An arginine on a strand of the target, held by backbone, aromatic and acidic groups of an antibody, is the signature residue of this site. The target is a CPXCG motif-containing cysteine-rich protein from Gammaproteobacteria, and the binder is an antibody Fv.

Target: MTAQGLQESSVYCPYCGESISVLLNPEDVGLDYIEDCQVCCRPIEFRLREQAGGWLEAEVRSDVE

Starting Fv: VH: EVQLQQSGPELVKPGASVKMSCKASGYTFTDYFSHWVKQKPGQGLEWIGFIDPETDYTKYNEKFKGKATLTSDKSSSTAYMELSSLTSKDSAVYYCARDDFGKGALAYWGQGTTLTVSS VL: DVLMTQTPLSLPVSLGDQASISCRSSQSSVSSNRNNLLEWYLQKPGQSPKLLIYKISNRDSGVPDRFSGSGSGTDFTLKISRVEAEDLGVYYCFQPGSRPSTFGGGTKLEIK

Numbering is sequential along each chain. That arginine is target Arg49, and the heavy chain also grips its neighbor Arg47, while the light chain meets acidic and hydrophobic residues nearby. All structures and binding effects here are computed predictions, not experimental findings. Each variant is made from, and compared with, the template: the best design so far.

## Heavy-chain F33Y and E54Y

Heavy-chain Phe33 rests against target Gly30, Arg47 and Arg49, and heavy-chain Glu54 forms a salt bridge with that last arginine. With F33Y and E54Y, binding is expected to decrease. The variant has no reliable pose, so contacts cannot explain why.

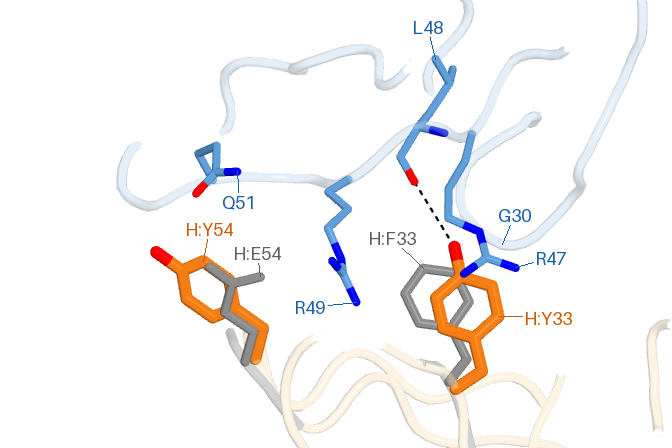
Heavy-chain F33Y and E54Y, old side chains gray and new ones orange, with target residues including Gly30, Arg47 and Arg49 in blue. Here and below, any dashes link polar atoms that lie close in one sampled model; a bond that most other predictions lack is treated as absent in the text.

## Heavy-chain E54R, light-chain L38F

E54R reverses the charge facing target Arg49, while L38F replaces a leucine with no stable target contact. At a glance, the pair seems to help predicted binding, and it becomes the template.

Heavy-chain Arg54 lies against target Arg49 despite their like charges, as arginines can when they stack. Other contacts shift, with heavy-chain Thr55 reaching target Glu50 and light-chain Leu37 reaching target Leu31. Either swap could be responsible.

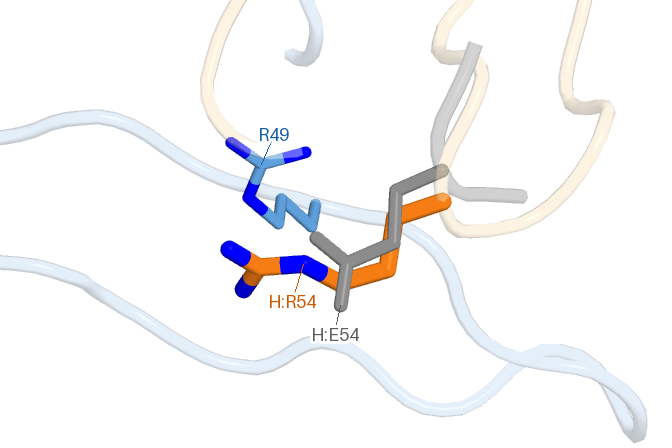
Heavy-chain E54R beside target Arg49.

## Heavy-chain D99N and G102A

Heavy-chain Asp99 forms a salt bridge with target Arg47, and the heavy-chain Gly102 backbone hydrogen-bonds to target Asp32. The variant shows poorer predicted binding. The pose changes and neither new residue holds a contact, perhaps because the loop needs the charge, glycine's flexibility, or both.

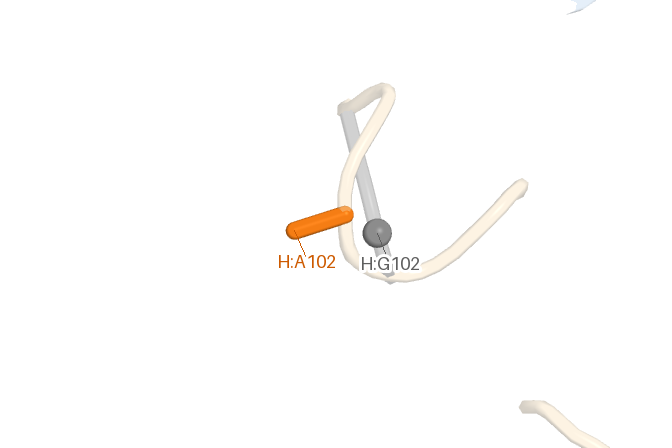
Heavy-chain G102A, with the old binder laid onto the new pose.

## Light-chain G97N

Light-chain Gly97 only grazes target Leu31. The prediction flags G97N as possibly neutral for affinity, and the template stays. Asparagine also just grazes that leucine, which offers its amide no obvious partner.

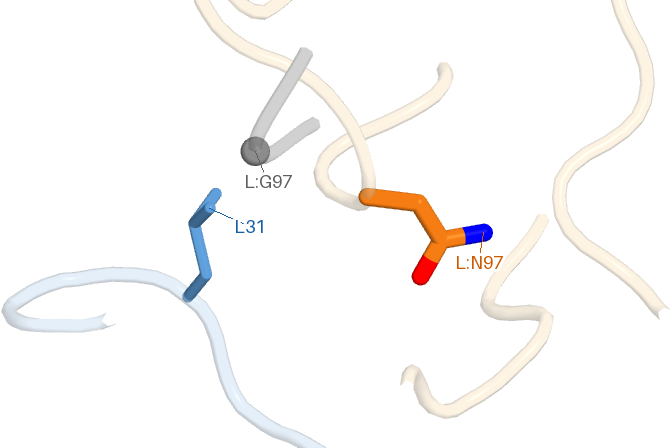
Light-chain G97N near target Leu31.

## Heavy-chain R54Y, light-chain R34F

Heavy-chain Arg54 leans on target Arg49, while light-chain Arg34 brushes target Asp28, Tyr33 and Ile34. These swaps undermine the modelled interaction. The phenylalanine settles against target Asp28, Leu31 and Tyr33, but the new tyrosine hardly reaches target Arg49, a loss that may outweigh the added packing.

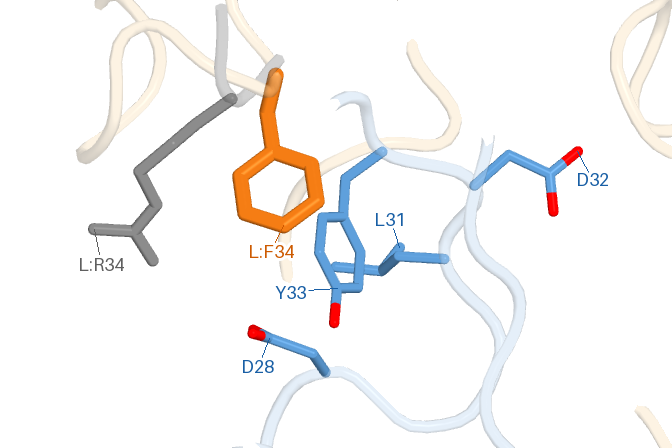
Light-chain R34F with target Asp28, Leu31 and Tyr33, the old binder laid onto the new pose.

## Heavy-chain Y32Q

Heavy-chain Tyr32 makes only glancing contact with target Arg47 and Arg49. With Y32Q, binding is expected to increase, and the swap joins the template.

Glutamine hydrogen-bonds to target Arg47, while heavy-chain Thr30 and Asp52 gain contacts with target Arg49. This swap acts alone, so it earns the credit. A flexible amide probably presents an acceptor to the arginine more easily than a rigid ring can.

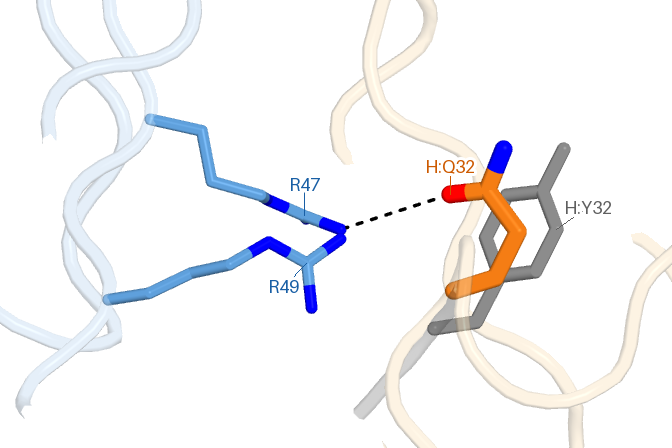
Heavy-chain Y32Q with target Arg47 and Arg49.

## Heavy-chain R54Y and light-chain R34F, revisited

Heavy-chain Arg54 still meets target Arg49, but light-chain Arg34 now shares a backbone hydrogen bond with target Ile34. Here the variant shows much poorer predicted binding. The new rings sit as before, but that backbone bond goes, as does the bridge from heavy-chain Asp99 to target Arg47, which may explain the steeper cost.

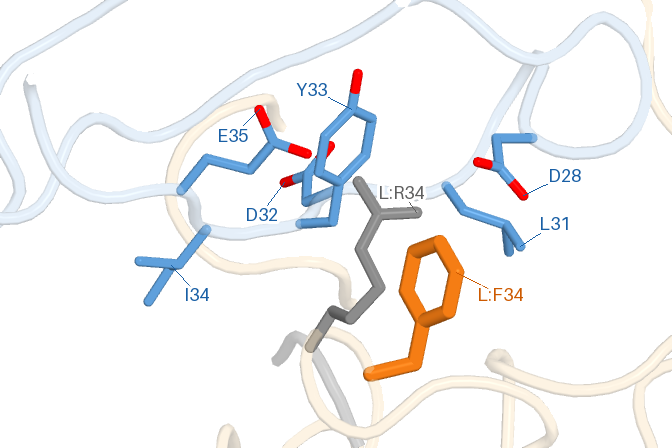
Light-chain R34F with target Asp28, Leu31, Tyr33 and Ile34.

## Heavy-chain G102E, light-chain G97I

Heavy-chain Gly102 skims target Glu45 and Arg61, and light-chain Gly97 skims target Leu31. The pair seems to hurt predicted binding badly. Glutamate lies against target Arg61 without a salt bridge, and isoleucine adds no real packing. An extra acid near target Glu45, or stiffer loops, could be the cause.

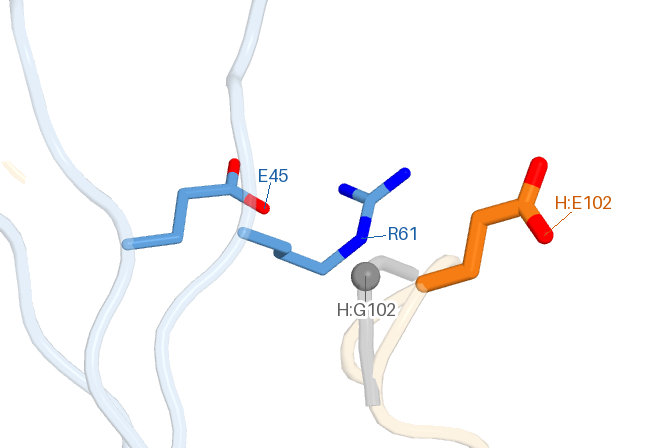
Heavy-chain G102E with target Glu45 and Arg61.

## Heavy-chain Y57L, light-chain R99L

Heavy-chain Tyr57 spans target Val29 and Glu50, and light-chain Arg99 hydrogen-bonds to the target Glu27 backbone. The variant shows poorer computed binding. The heavy-chain leucine keeps only target Val29, and the light-chain one shifts to target Leu31. Lost reach and hydrogen bonding may outweigh new salt bridges elsewhere.

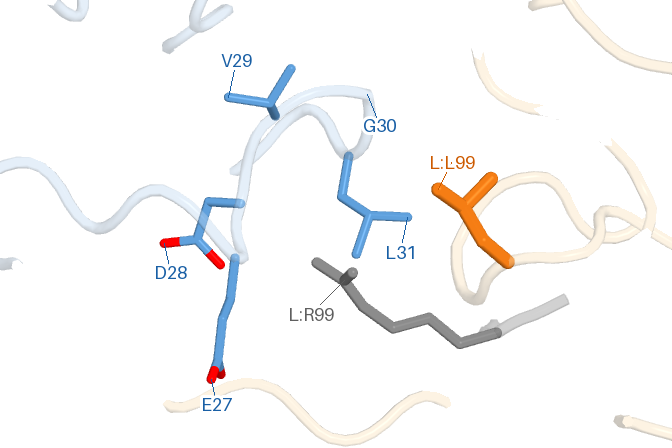
Light-chain R99L with target Glu27 through Leu31.

## Heavy-chain R54E, light-chain R34F

R54E restores the original acid where arginine touches target Arg49, and R34F replaces the backbone partner of target Ile34. The prediction flags a possible affinity loss. Phenylalanine packs as before, but glutamate scarcely reaches target Arg49, so opposite charges alone apparently do not secure a salt bridge.

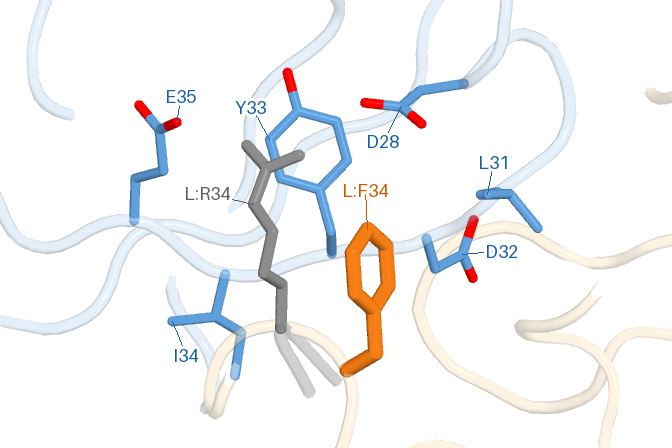
Light-chain R34F among target Asp28, Leu31, Tyr33 and Ile34.

## Light-chain P96I

Light-chain Pro96 lightly touches target Leu31. P96I leaves the modelled binding strength essentially undisturbed and is not kept. Isoleucine only brushes target Gly30 and Leu31, and contacts gained and lost elsewhere may cancel.

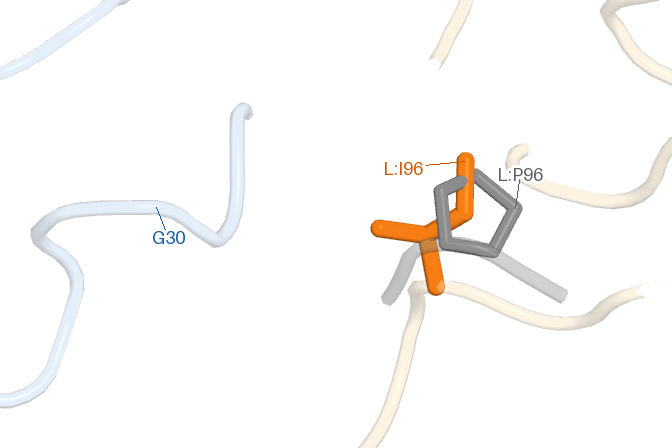
Light-chain P96I near target Gly30.

## Heavy-chain T55R, light-chain R34V

Heavy-chain Thr55 nestles against target Glu50 and Gln51, hydrogen-bonding to the former's backbone. Light-chain Arg34 pairs with the target Ile34 backbone. With both swaps, binding is expected to fall sharply.

The new arginine bridges to target Glu57, and valine contacts target Leu31 and Tyr33. Both hydrogen bonds to the backbone disappear, which is probably a poor trade.

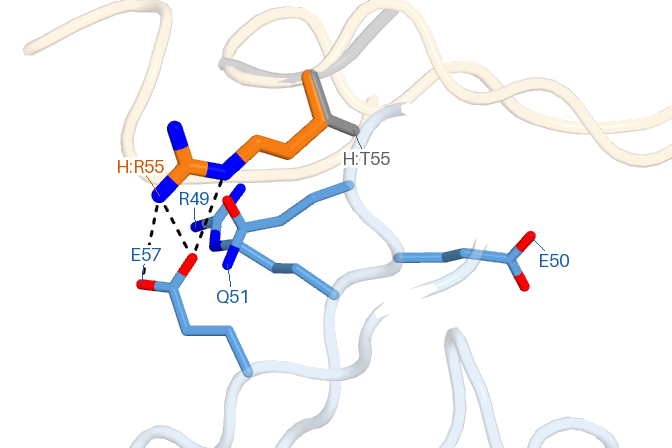
Heavy-chain T55R with target Arg49, Glu50, Gln51 and Glu57.

## Heavy-chain D52Q and R54F

Heavy-chain Asp52 and Arg54 both press on target Arg49, the aspartate forming a salt bridge. These swaps seem to hurt predicted binding severely. Glutamine keeps contact and bonds to the target Glu50 backbone, while phenylalanine turns to target Gln51. Losing the charge pair is a plausible cause.

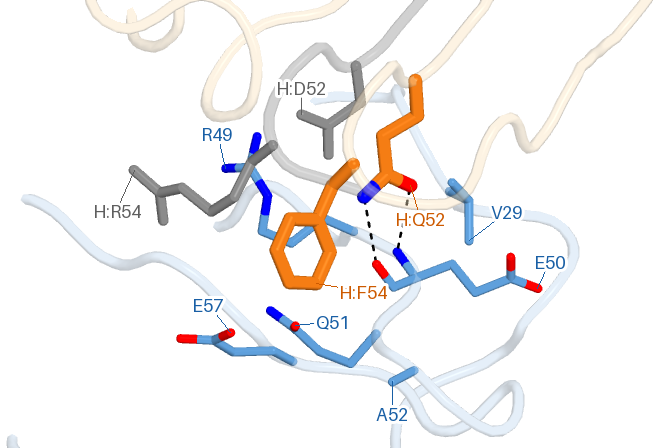
Heavy-chain D52Q and R54F with target Arg49, Glu50 and Gln51.

## Heavy-chain D100Q, light-chain K55D

Heavy-chain Asp100 grazes target Arg47, and light-chain Lys55 forms a salt bridge with target Glu45. The variant shows poorer predicted binding. Glutamine stays peripheral and the new aspartate has no lasting contact, suggesting that the lysine is useful despite lying near target Arg61.

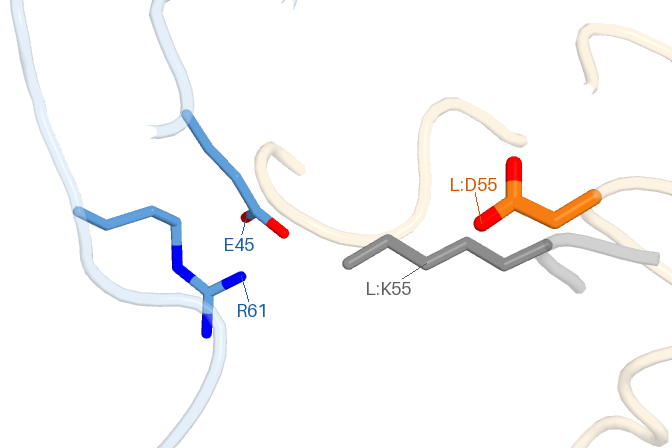
Light-chain K55D with target Glu45 and Arg61.

## Heavy-chain R54K, light-chain R34Y

These swaps replace the arginines touching target Arg49 and the target Ile34 backbone, respectively. The prediction flags a possible drop in affinity. Lysine keeps its contact, while tyrosine trades the backbone bond for a hydrogen bond to target Asp28 and packing against target Leu31 and Tyr33. The contacts give no clear explanation.

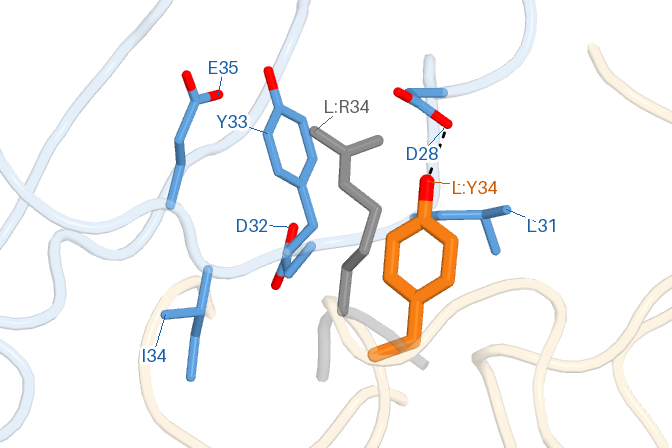
Light-chain R34Y with target Asp28, Leu31, Tyr33 and Ile34.

## Heavy-chain S34M and A107L

Neither heavy-chain Ser34 nor Ala107 consistently touches the target. With S34M and A107L, the modelled interaction is reinforced, and both enter the template. The new residues make no stable target contact either. Larger hydrophobic side chains might brace the binding loops from within, but that is conjecture.

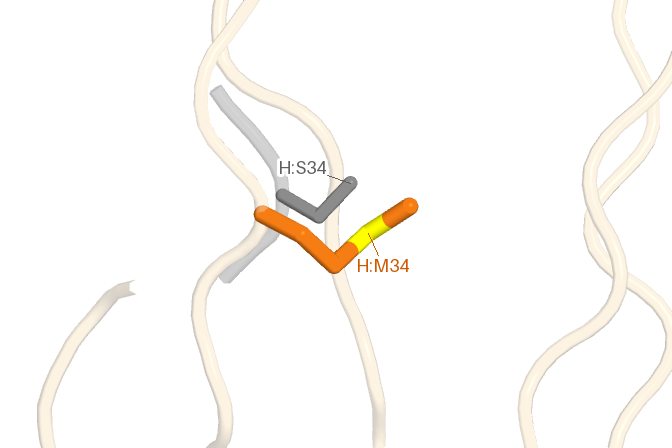
Heavy-chain S34M, with no target residue close enough to draw.

## Heavy-chain D100N, light-chain R34H

Heavy-chain Asp100 brushes target Arg47. Light-chain Arg34 now packs against target Ile34, bonds to its backbone and bridges to target Asp36. With these swaps, binding is expected to decrease.

Asparagine remains marginal, while histidine moves to target Leu31, Asp32 and Tyr33. Shorter and mostly neutral, it probably cannot replace the salt bridge.

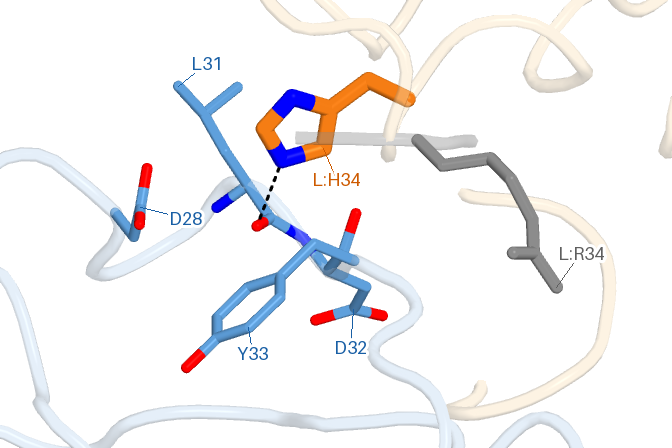
Light-chain R34H with target Leu31, Asp32 and Tyr33, the old binder laid onto the new pose.

## Heavy-chain R54D and D99E

Heavy-chain Arg54 rests on target Arg49, and heavy-chain Asp99 bridges to target Arg47. The pair seems to hurt predicted binding greatly. The new aspartate hardly reaches target Arg49, and the glutamate loses the bridge while sitting near acidic target Asp32. Length appears to matter as well as charge.

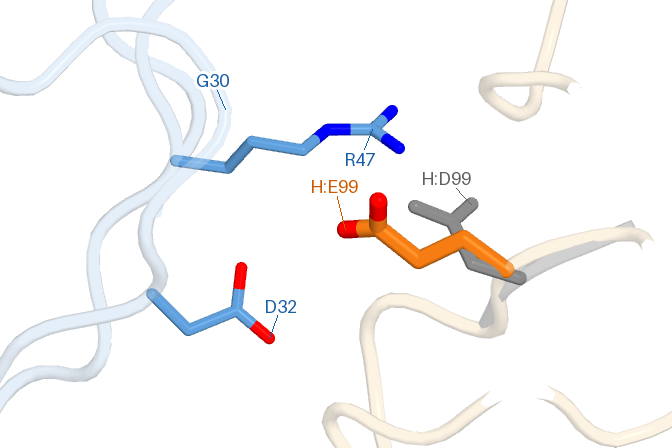
Heavy-chain D99E with target Gly30, Asp32 and Arg47.

## What this target wants

The best design carries heavy-chain Y32Q, S34M, E54R and A107L with light-chain L38F. It is predicted to bind far better than the start, with a confidently modelled interface.

Final Fv: VH: EVQLQQSGPELVKPGASVKMSCKASGYTFTDQFMHWVKQKPGQGLEWIGFIDPRTDYTKYNEKFKGKATLTSDKSSSTAYMELSSLTSKDSAVYYCARDDFGKGALLYWGQGTTLTVSS VL: DVLMTQTPLSLPVSLGDQASISCRSSQSSVSSNRNNLFEWYLQKPGQSPKLLIYKISNRDSGVPDRFSGSGSGTDFTLKISRVEAEDLGVYYCFQPGSRPSTFGGGTKLEIK

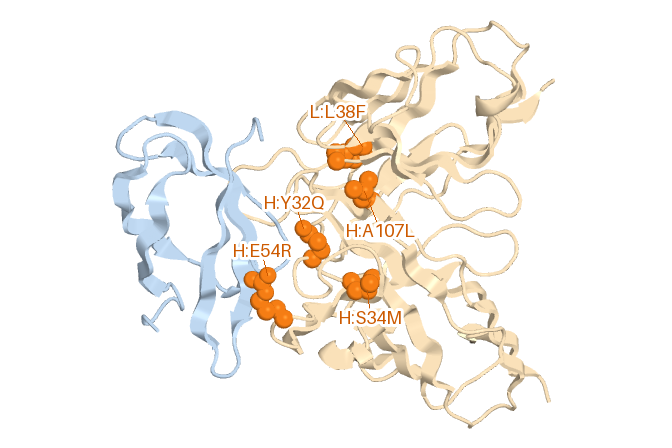
The final complex, target pale blue and binder pale orange, with changed side chains as orange spheres.

The predictions favor surrounding the target's central arginines with well-placed acceptors and short acids. Target Arg47 takes heavy-chain Gln32 and Asp99, and target Arg49 takes heavy-chain Asp52, Arg54 and the backbones of heavy-chain Thr30 and Asp31. Aromatic heavy-chain Phe33, Phe50, Tyr57 and Phe101 supply packing, while small, polar heavy-chain Thr55 holds the target backbone.

Toward the target's acids, they favor positive side chains: light-chain Arg34 by target Asp36, and light-chain Lys55 by target Glu45. Hydrophobic bulk away from the interface, at heavy-chain positions 34 and 107 together, also appears helpful.

They disfavor trading these polar contacts for extra packing, or enlarging heavy-chain Gly102. Every variant that replaces heavy-chain Arg54 or light-chain Arg34 fares worse, too. These warnings all come from paired swaps, however, and only heavy-chain Y32Q has a predicted gain that is clearly its own.